Engineer: The target is a DUF29 domain-containing protein from Cyanophyceae.

Target sequence: MDSDLKQLHDRDFNLWIENIKIKIQKQDFDDMDWDNLLDEIDDMGASQKRALDSYMQRLIEHILKLKYWQSEVERCRNGWMVEVTNFRSSINRILKKNFSLKNYLNAEYQDLYQDASKAMALLFEMPKDNFVAVDKIMQDNYFG

Starting minibinder sequence: MRELTPEERARLDAYAEVLRTKGGLPPKAAEVAGRLLDEHAPYLFEEEYRPFLIILVAIVEAA

This is the structural model for those sequences.
């Protein structure tokens, strides 16, 4: 690996990309900065998964607040409904970009729900059977 | 966020076909191109990700 190219990645990303492109065009694969290129690809995927996890957990939390936090809901309902709408929009935007993240979300949804429910249980009581399926929570007109 | 146009979808499909049918790429080059197509295709044409589209195209053309 060319150590100057690795340092270029940190100093000037656009010039680094241009050098990577030229090396590929010349089929100069032995001097390529594969490590940083693969790390950038990893960061693209990990960032999207982290955003999806965060938005979905916050959506679940707000639905639980709307359903069960009776002492606060009269004061906070409209603000929470705006948040729910925004989280749902953000989730939909991410999922439209990448179909494989739909499968990722379906696989993660149970754990995200348990984390959200555990966090909300510190603030208000809920029935033990409070689960809402992912398809239901994503409906535009569902606010608990 | 915007949907891929039919032209953009056709381009990605063509890139995937070239990579599937052509040999000779080093394993790392094939891995990079494969991951861009498999994991990031829906947003590769957005301005933020243009450098990675440039890399994908360069690899496909080298194949």
């Amino acid at each position: 690996m060319d150590s100057d190219l690795k340092q270029l990645h940190d100093r000037d990303f656009n010039l680094w990309i241009e050098n990577i492109k030229i090396k590929i065009q010349k089929q100069d694969f032995d001097d390529m900065d594969w490590d940083n290129l693969l790390d950038e690809i990893d960061d693209m995927g990990a960032s999207q998964k982290r955003a999806l996890d965060s938005y979905m957990q916050r959506l679940i939390e707000h639905i639980l607040k709307l359903k069960y936090w009776q002492s606060e809901v009269e004061r906070c309902r409209n603000g929470w409904m705006v948040e729910v709408t925004n989280f749902r929009s953000s989730i939909n935007r991410i999922l439209k970009k990448n179909f494989s993240l739909k499968n990722y979300l379906n696989a993660e949804y149970q754990d995200l729900y348990q984390d959200a429910s555990k966090a909300m249980a510190l603030l208000f009581e809920m029935p033990k059977d409070n689960f809402v399926a992912v398809d239901k929570i994503m409906q535009d007109n569902y606010f608990g | 966020m915007r949907e891929l146009t039919p032209e953009e979808r056709a381009r990605l499909d063509a890139y995937a076909e070239v990579l599937r049918t052509k040999g000779g790429l080093p394993p790392k080059a094939a891995e990079v191109a494969g991951r861009l197509l498999d994991e990031h295709a829906p947003y590769l044409f957005e301005e933020e990700y243009r450098p990675f589209l440039i890399i994908l195209v360069a690899i496909v053309e080298a194949a």

Analyst: All the structures and outcomes we discuss are computed rather than measured.

Engineer: What happens with glutamate in place of the binder's Lys28 and threonine in place of its Tyr43?

Analyst: Both sit in helix 2, Lys28 against target Trp34 and Tyr43 against target Met44 and Lys97. The pair is predicted to destabilize the complex greatly, leaving no reliable pose. Both substitutions shorten a packing side chain, and one reverses a charge, so either could be responsible.

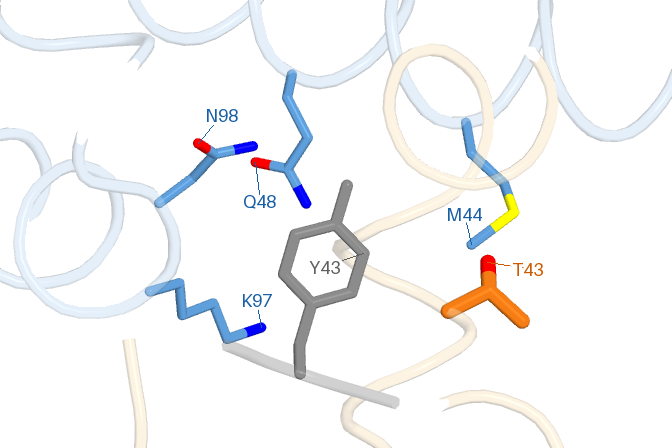
Threonine in place of Tyr43, overlaid on the parent's pose near target Met44 and Lys97, with the old side chain gray, the new one orange and target residues blue. In every panel, a dashed line is a polar contact in that particular model; the text goes by what most predictions agree on, which may be fewer bonds.

Engineer: And glutamine in place of Ala29, with alanine in place of Val32?

Analyst: Both helix 2 residues touch target Trp34, and Val32 also meets Leu37, Leu38 and Ile41. This variant is far inferior by the score, and its placement is uncertain. Glutamine may crowd the tryptophan, while alanine may leave a hydrophobic patch underfilled.

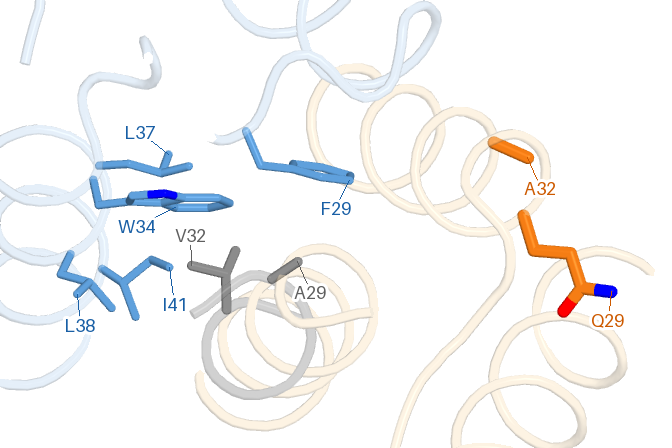
Glutamine in place of Ala29 and alanine in place of Val32, overlaid on the parent's pose near target Trp34, Leu37, Leu38 and Ile41.

Engineer: What about glycine in place of Lys28 and serine in place of Ala58?

Analyst: Lys28 lies on target Trp34, and Ala58, in helix 3, on target Ile24. Together the substitutions are predicted to impair binding severely, with no dependable pose. Glycine removes the side chain covering the ring and tends to loosen helices, though serine's share is not isolated.

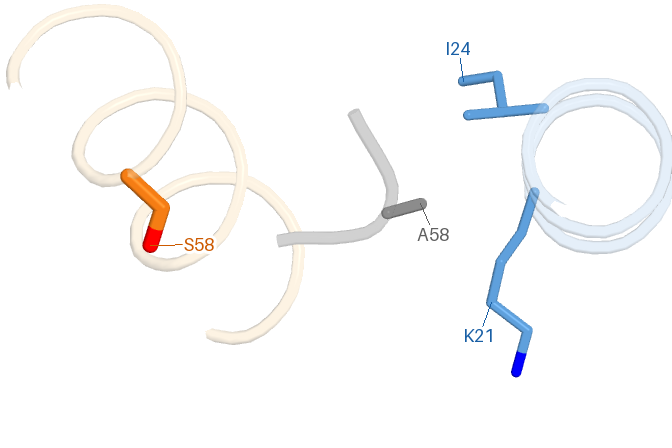
Serine in place of Ala58, overlaid on the parent's pose near target Lys21 and Ile24.

Engineer: Suppose we put lysine in place of both Glu46 and Ala58?

Analyst: Glu46, in a loop, grazes target Lys97, while Ala58 touches target Ile24. The score is essentially unchanged, so the parent stays. Lys46 makes no lasting contact. Lys58 packs against target Lys21 and Ile24 and hydrogen-bonds to Gln25, suggesting room for a long side chain.

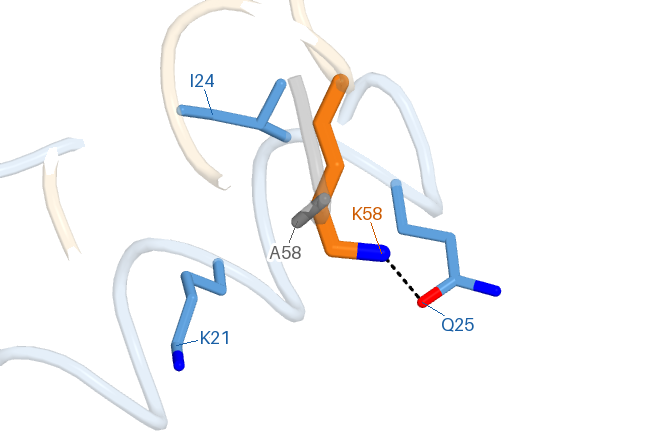
Lysine in place of Ala58, with target Lys21, Ile24 and Gln25.

Engineer: How about leucine in place of both Pro42 and Glu46?

Analyst: Pro42, in helix 2, rests on target Lys97, which Glu46 only brushes. Predicted binding hardly moves. Both leucines merely skim target Asn98, so this polar edge seems to offer little for them to bury against.

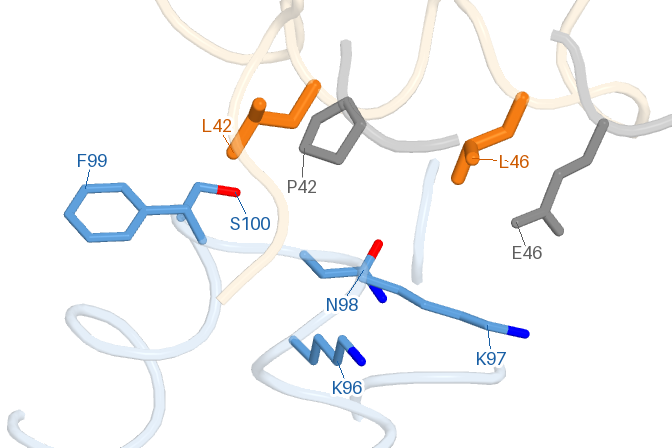
Leucine in place of Pro42 and Glu46, with target Lys97, Asn98 and their neighbours.

Engineer: What do tryptophan in place of Lys28 and tyrosine in place of Ile55 do?

Analyst: Lys28 covers target Trp34, and Ile55, in helix 3, nestles among target Ile20, Lys21 and Ile24. The complex is predicted to be strongly destabilized, and no credible pose emerges. Either ring may fit poorly. Since shorter replacements at 28 also accompany large losses, lysine's particular shape or charge may matter.

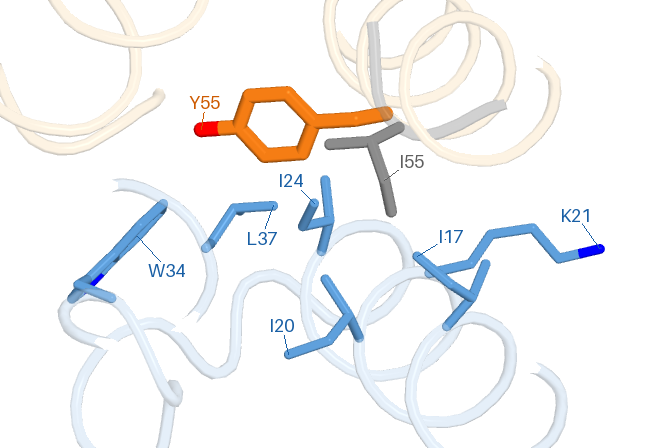
Tyrosine in place of Ile55, overlaid on the parent's pose near target Ile20, Lys21, Ile24 and Leu37.

Engineer: And lysine in place of Met1?

Analyst: This terminal residue leans on target Arg93 and Lys97. The variant is level with the parent by the score. Lys1 has no persistent contact, so the methionine's packing probably contributes little.

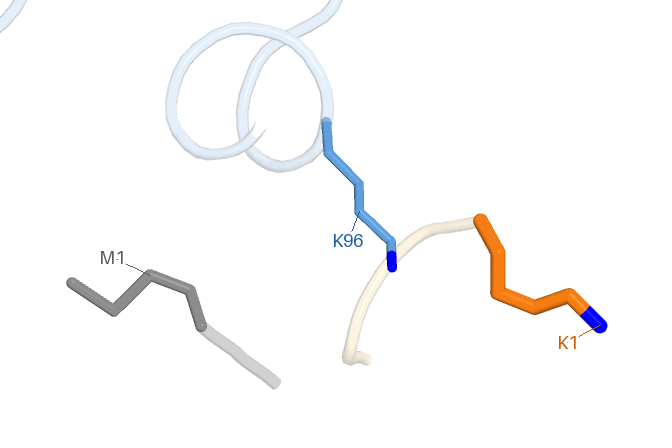
Lysine in place of Met1, with the old binder overlaid on the new pose near target Lys96.

Engineer: What about tyrosine in place of Glu3?

Analyst: Glu3, in the same loop, forms a salt bridge with target Lys96. The substitution is predicted to leave binding much as it is. Tyr3 packs against and hydrogen-bonds to that lysine, perhaps making up for the lost charge pair.

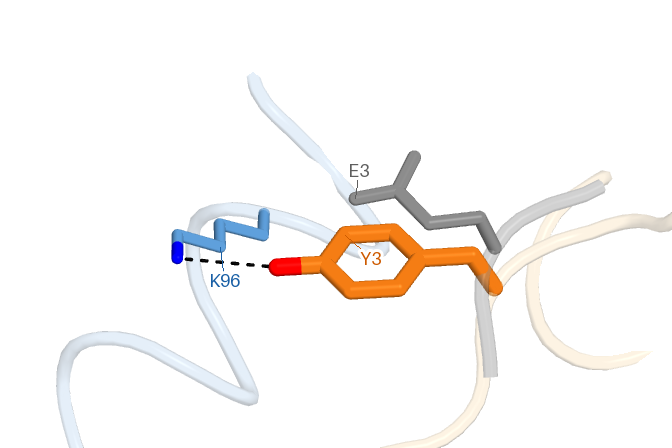
Tyrosine in place of Glu3, with target Lys96.

Engineer: What does lysine in place of Glu31 do?

Analyst: Glu31, in helix 2, lies against target Leu38. Lysine is predicted to impair binding. It still touches Leu38, so the local contacts don't explain the loss. One possibility is repulsion from the binder's own Lys28 and Arg35, on neighbouring helical turns.

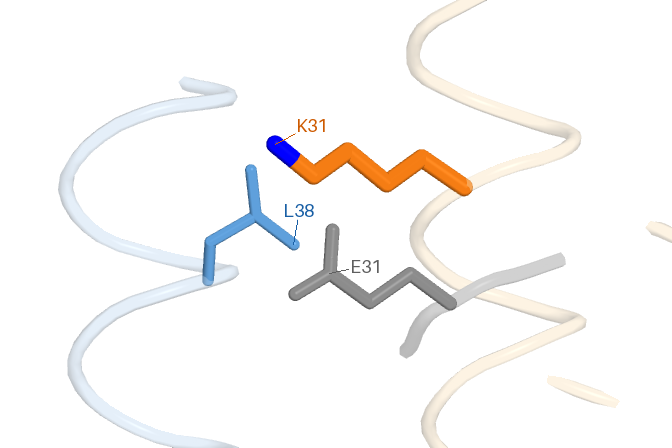
Lysine in place of Glu31, with target Leu38.

Engineer: And glutamine in place of Glu39, with phenylalanine in place of Tyr43?

Analyst: In helix 2, Glu39 has a backbone hydrogen bond with target Asn98, and Tyr43 meets target Met44 and Lys97. This variant is inferior by the score. Gln39 only grazes Asn98, and Phe43 leaves Met44 to lie against target Gln48, Lys97 and Asn98. The lost bond could matter, as could putting a ring without a hydroxyl among polar residues.

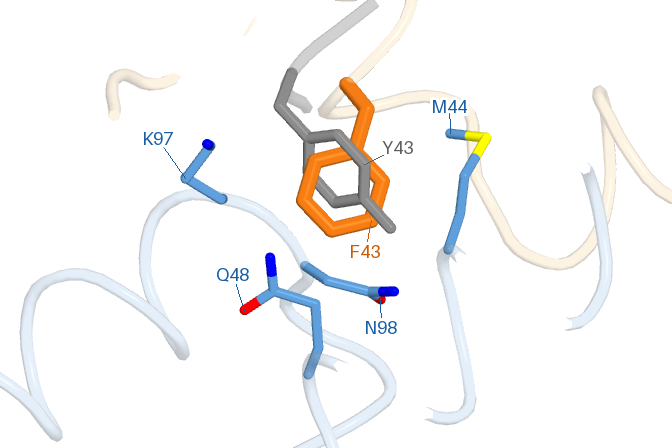
Phenylalanine in place of Tyr43, with target Met44, Gln48, Lys97 and Asn98.

Engineer: How does lysine in place of Phe52 fare?

Analyst: Phe52, in helix 3, packs against target Glu40 and Met44. The substitution is predicted to destabilize the complex. Lys52 hydrogen-bonds to the backbone of target Glu40, but that apparently cannot replace the ring's packing. Binder Tyr43 also loses touch with Met44.

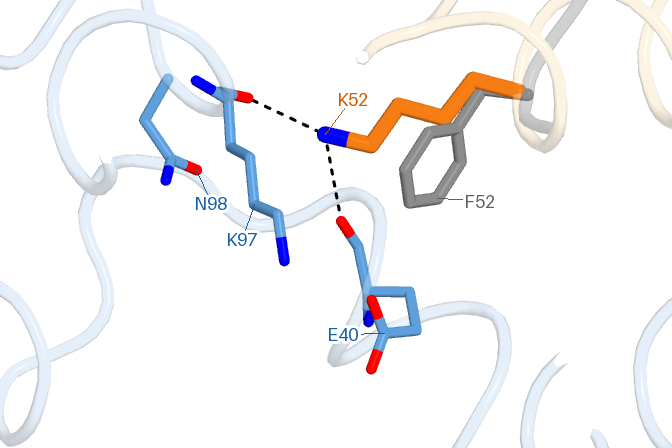
Lysine in place of Phe52, with the old binder overlaid on the new pose near target Glu40, Lys97 and Asn98.

Engineer: What about asparagine in place of Pro42 and serine in place of Ala58?

Analyst: Pro42 touches target Lys97, and Ala58 target Ile24. The score stays about the same. Both contacts survive, and Asn42 adds hydrogen bonds to the backbone of target Lys96 and Lys97. Serine's acceptance here points to Gly28 as the likelier cause of the earlier loss with Ser58.

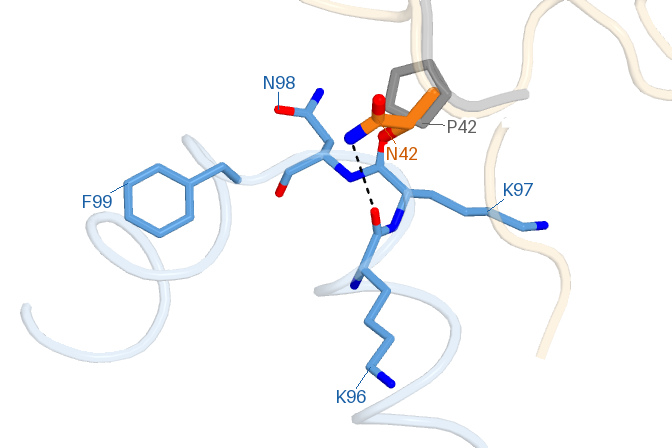
Asparagine in place of Pro42, with target Lys96, Lys97, Asn98 and Phe99.

Engineer: And methionine in place of Glu3, with glutamate in place of Ala29?

Analyst: Glu3 pairs with target Lys96, and Ala29 sits against target Trp34. Binding is predicted to be greatly impaired, with no trustworthy pose. Because position 3 tolerates tyrosine, suspicion falls on Glu29. Like glutamine, it may be too large and polar beside the tryptophan.

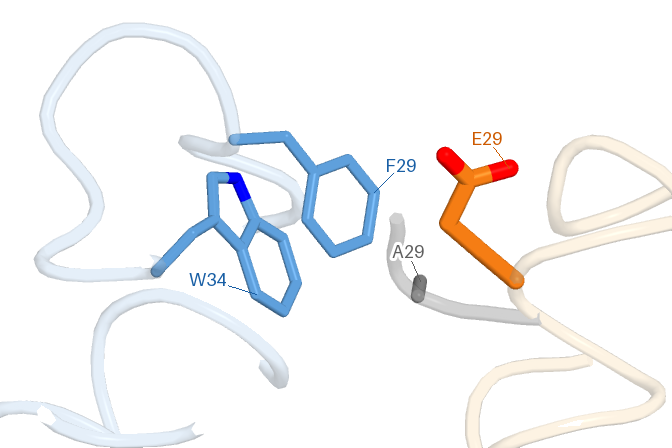
Glutamate in place of Ala29, overlaid on the parent's pose near target Phe29 and Trp34.

Engineer: What happens with asparagine in place of Pro51?

Analyst: Pro51, early in helix 3, rests on target Ile17. This substitution alone is predicted to destabilize the complex sharply, leaving the binder's placement unresolved. Proline probably supplies both a nonpolar contact and a rigid start to the helix, and asparagine offers neither.

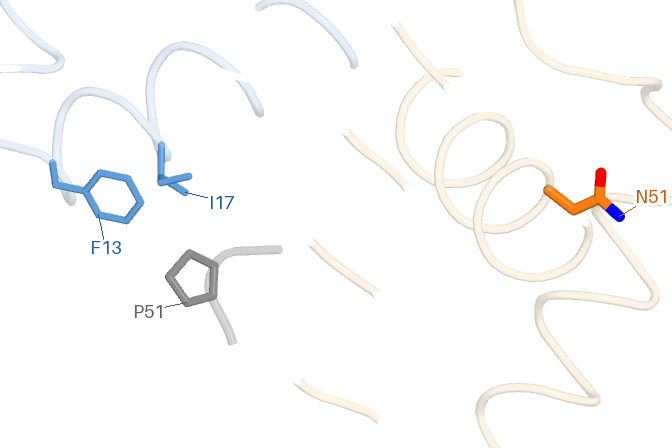
Asparagine in place of Pro51, overlaid on the parent's pose near target Phe13 and Ile17.

Engineer: And lysine in place of His40?

Analyst: His40, in helix 2, touches target Met44. Lysine is predicted to improve binding, and this variant becomes the parent. Lys40 lies along target Ile41 and Met44 and hydrogen-bonds to the backbone of Asp42 and Met44. Its length likely lets it pack while its amino group reaches the carbonyls at the end of a target helix. Binder Tyr43 and Tyr49 also gain contacts with target Gly45.

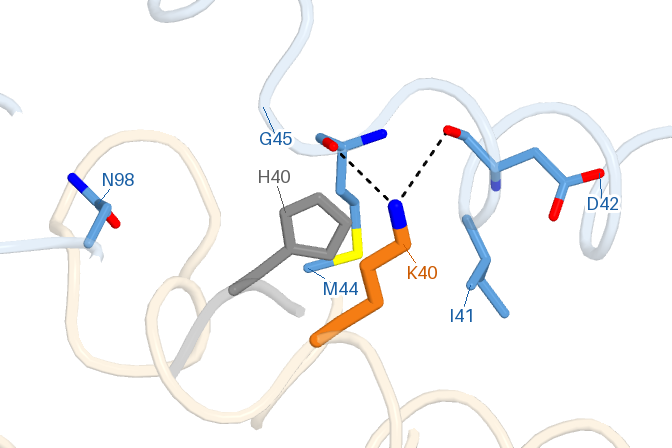
Lysine in place of His40, with target Ile41, Asp42, Met44 and Gly45.

Engineer: On that parent, what about proline in place of Met1 and glutamate in place of Ile54?

Analyst: Met1 now just brushes target Phe99, and Ile54, in helix 3, packs against target Lys21. The variant is superior by the score and becomes the parent. Pro1 touches target Gln48, and Glu54 forms a salt bridge with Lys21, despite the like charge of target Glu18 nearby. That bridge is a plausible gain, but neither substitution is assessed alone.

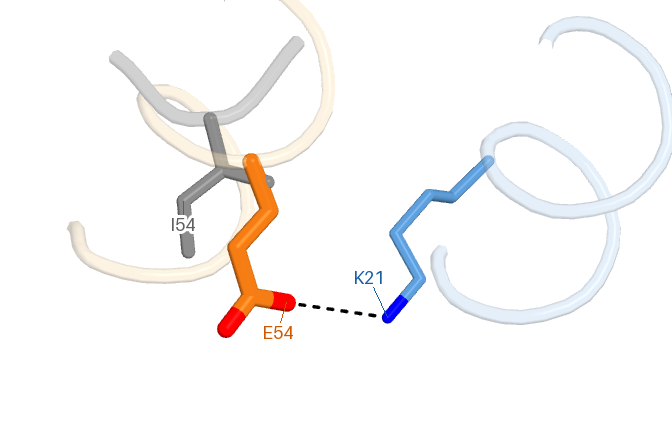
Glutamate in place of Ile54, with target Lys21.

Engineer: And proline in place of Glu3?

Analyst: In this parent, Glu3 has no stable contact with the target. Predicted binding is virtually unchanged, and the parent is kept. Pro3 makes no lasting contact either, consistent with a peripheral position.

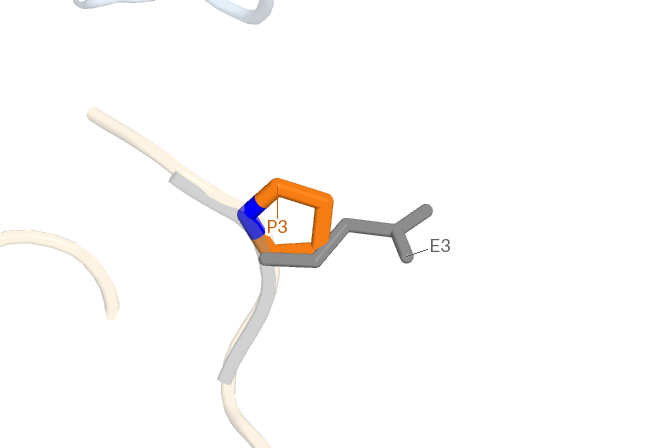
Proline in place of Glu3, with the old binder overlaid on the new pose and no target residue close enough to draw.

Engineer: Which design is best overall?

Analyst: The one carrying Pro1, Lys40 and Glu54. It is far superior to the start by the score, and its interface is predicted with confidence.

Its sequence: PRELTPEERARLDAYAEVLRTKGGLPPKAAEVAGRLLDEKAPYLFEEEYRPFLEILVAIVEAA

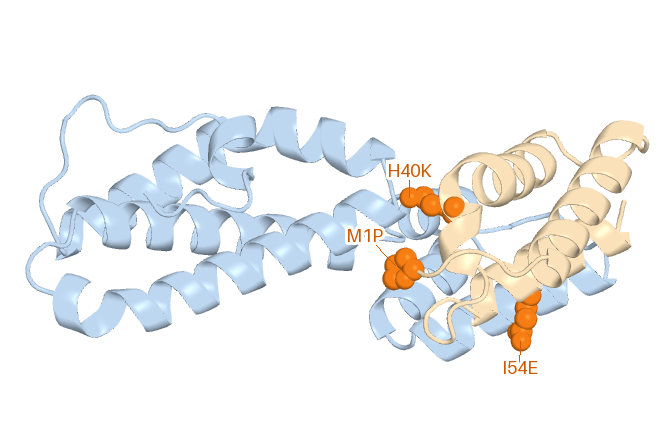
The whole final complex, with the target pale blue, the binder pale orange and side chains that differ from the start as orange spheres.

Engineer: So what does this target want from a binder?

Analyst: The predictions favor close nonpolar packing by helices 2 and 3. Binder Lys28, a small Ala29 and a branched Val32 cover target Trp34, with Val32 and Leu36 reaching target Ile41. In helix 3, a rigid Pro51, an aromatic Phe52 and an aliphatic Ile55 gather around target Ile17, while Ala58 and Ile59 meet target Ile24.

Around that core, they favor well-placed polar groups. Lys40 reaches the target backbone, Tyr43 hydrogen-bonds to target Gln48 and Asn98, and Arg35 pairs with target Asp42. Glu54 pairs with target Lys21, though its benefit is inseparable from that of Pro1. Binder positions 1, 3, 42, 46 and 58 appear tolerant.

The clearest things to avoid are asparagine at 51 and lysine at 31 or 52. Replacing Lys28 or Tyr43, enlarging Ala29 or Ile55, and shrinking Val32 also look unfavorable, although that evidence comes only from paired substitutions.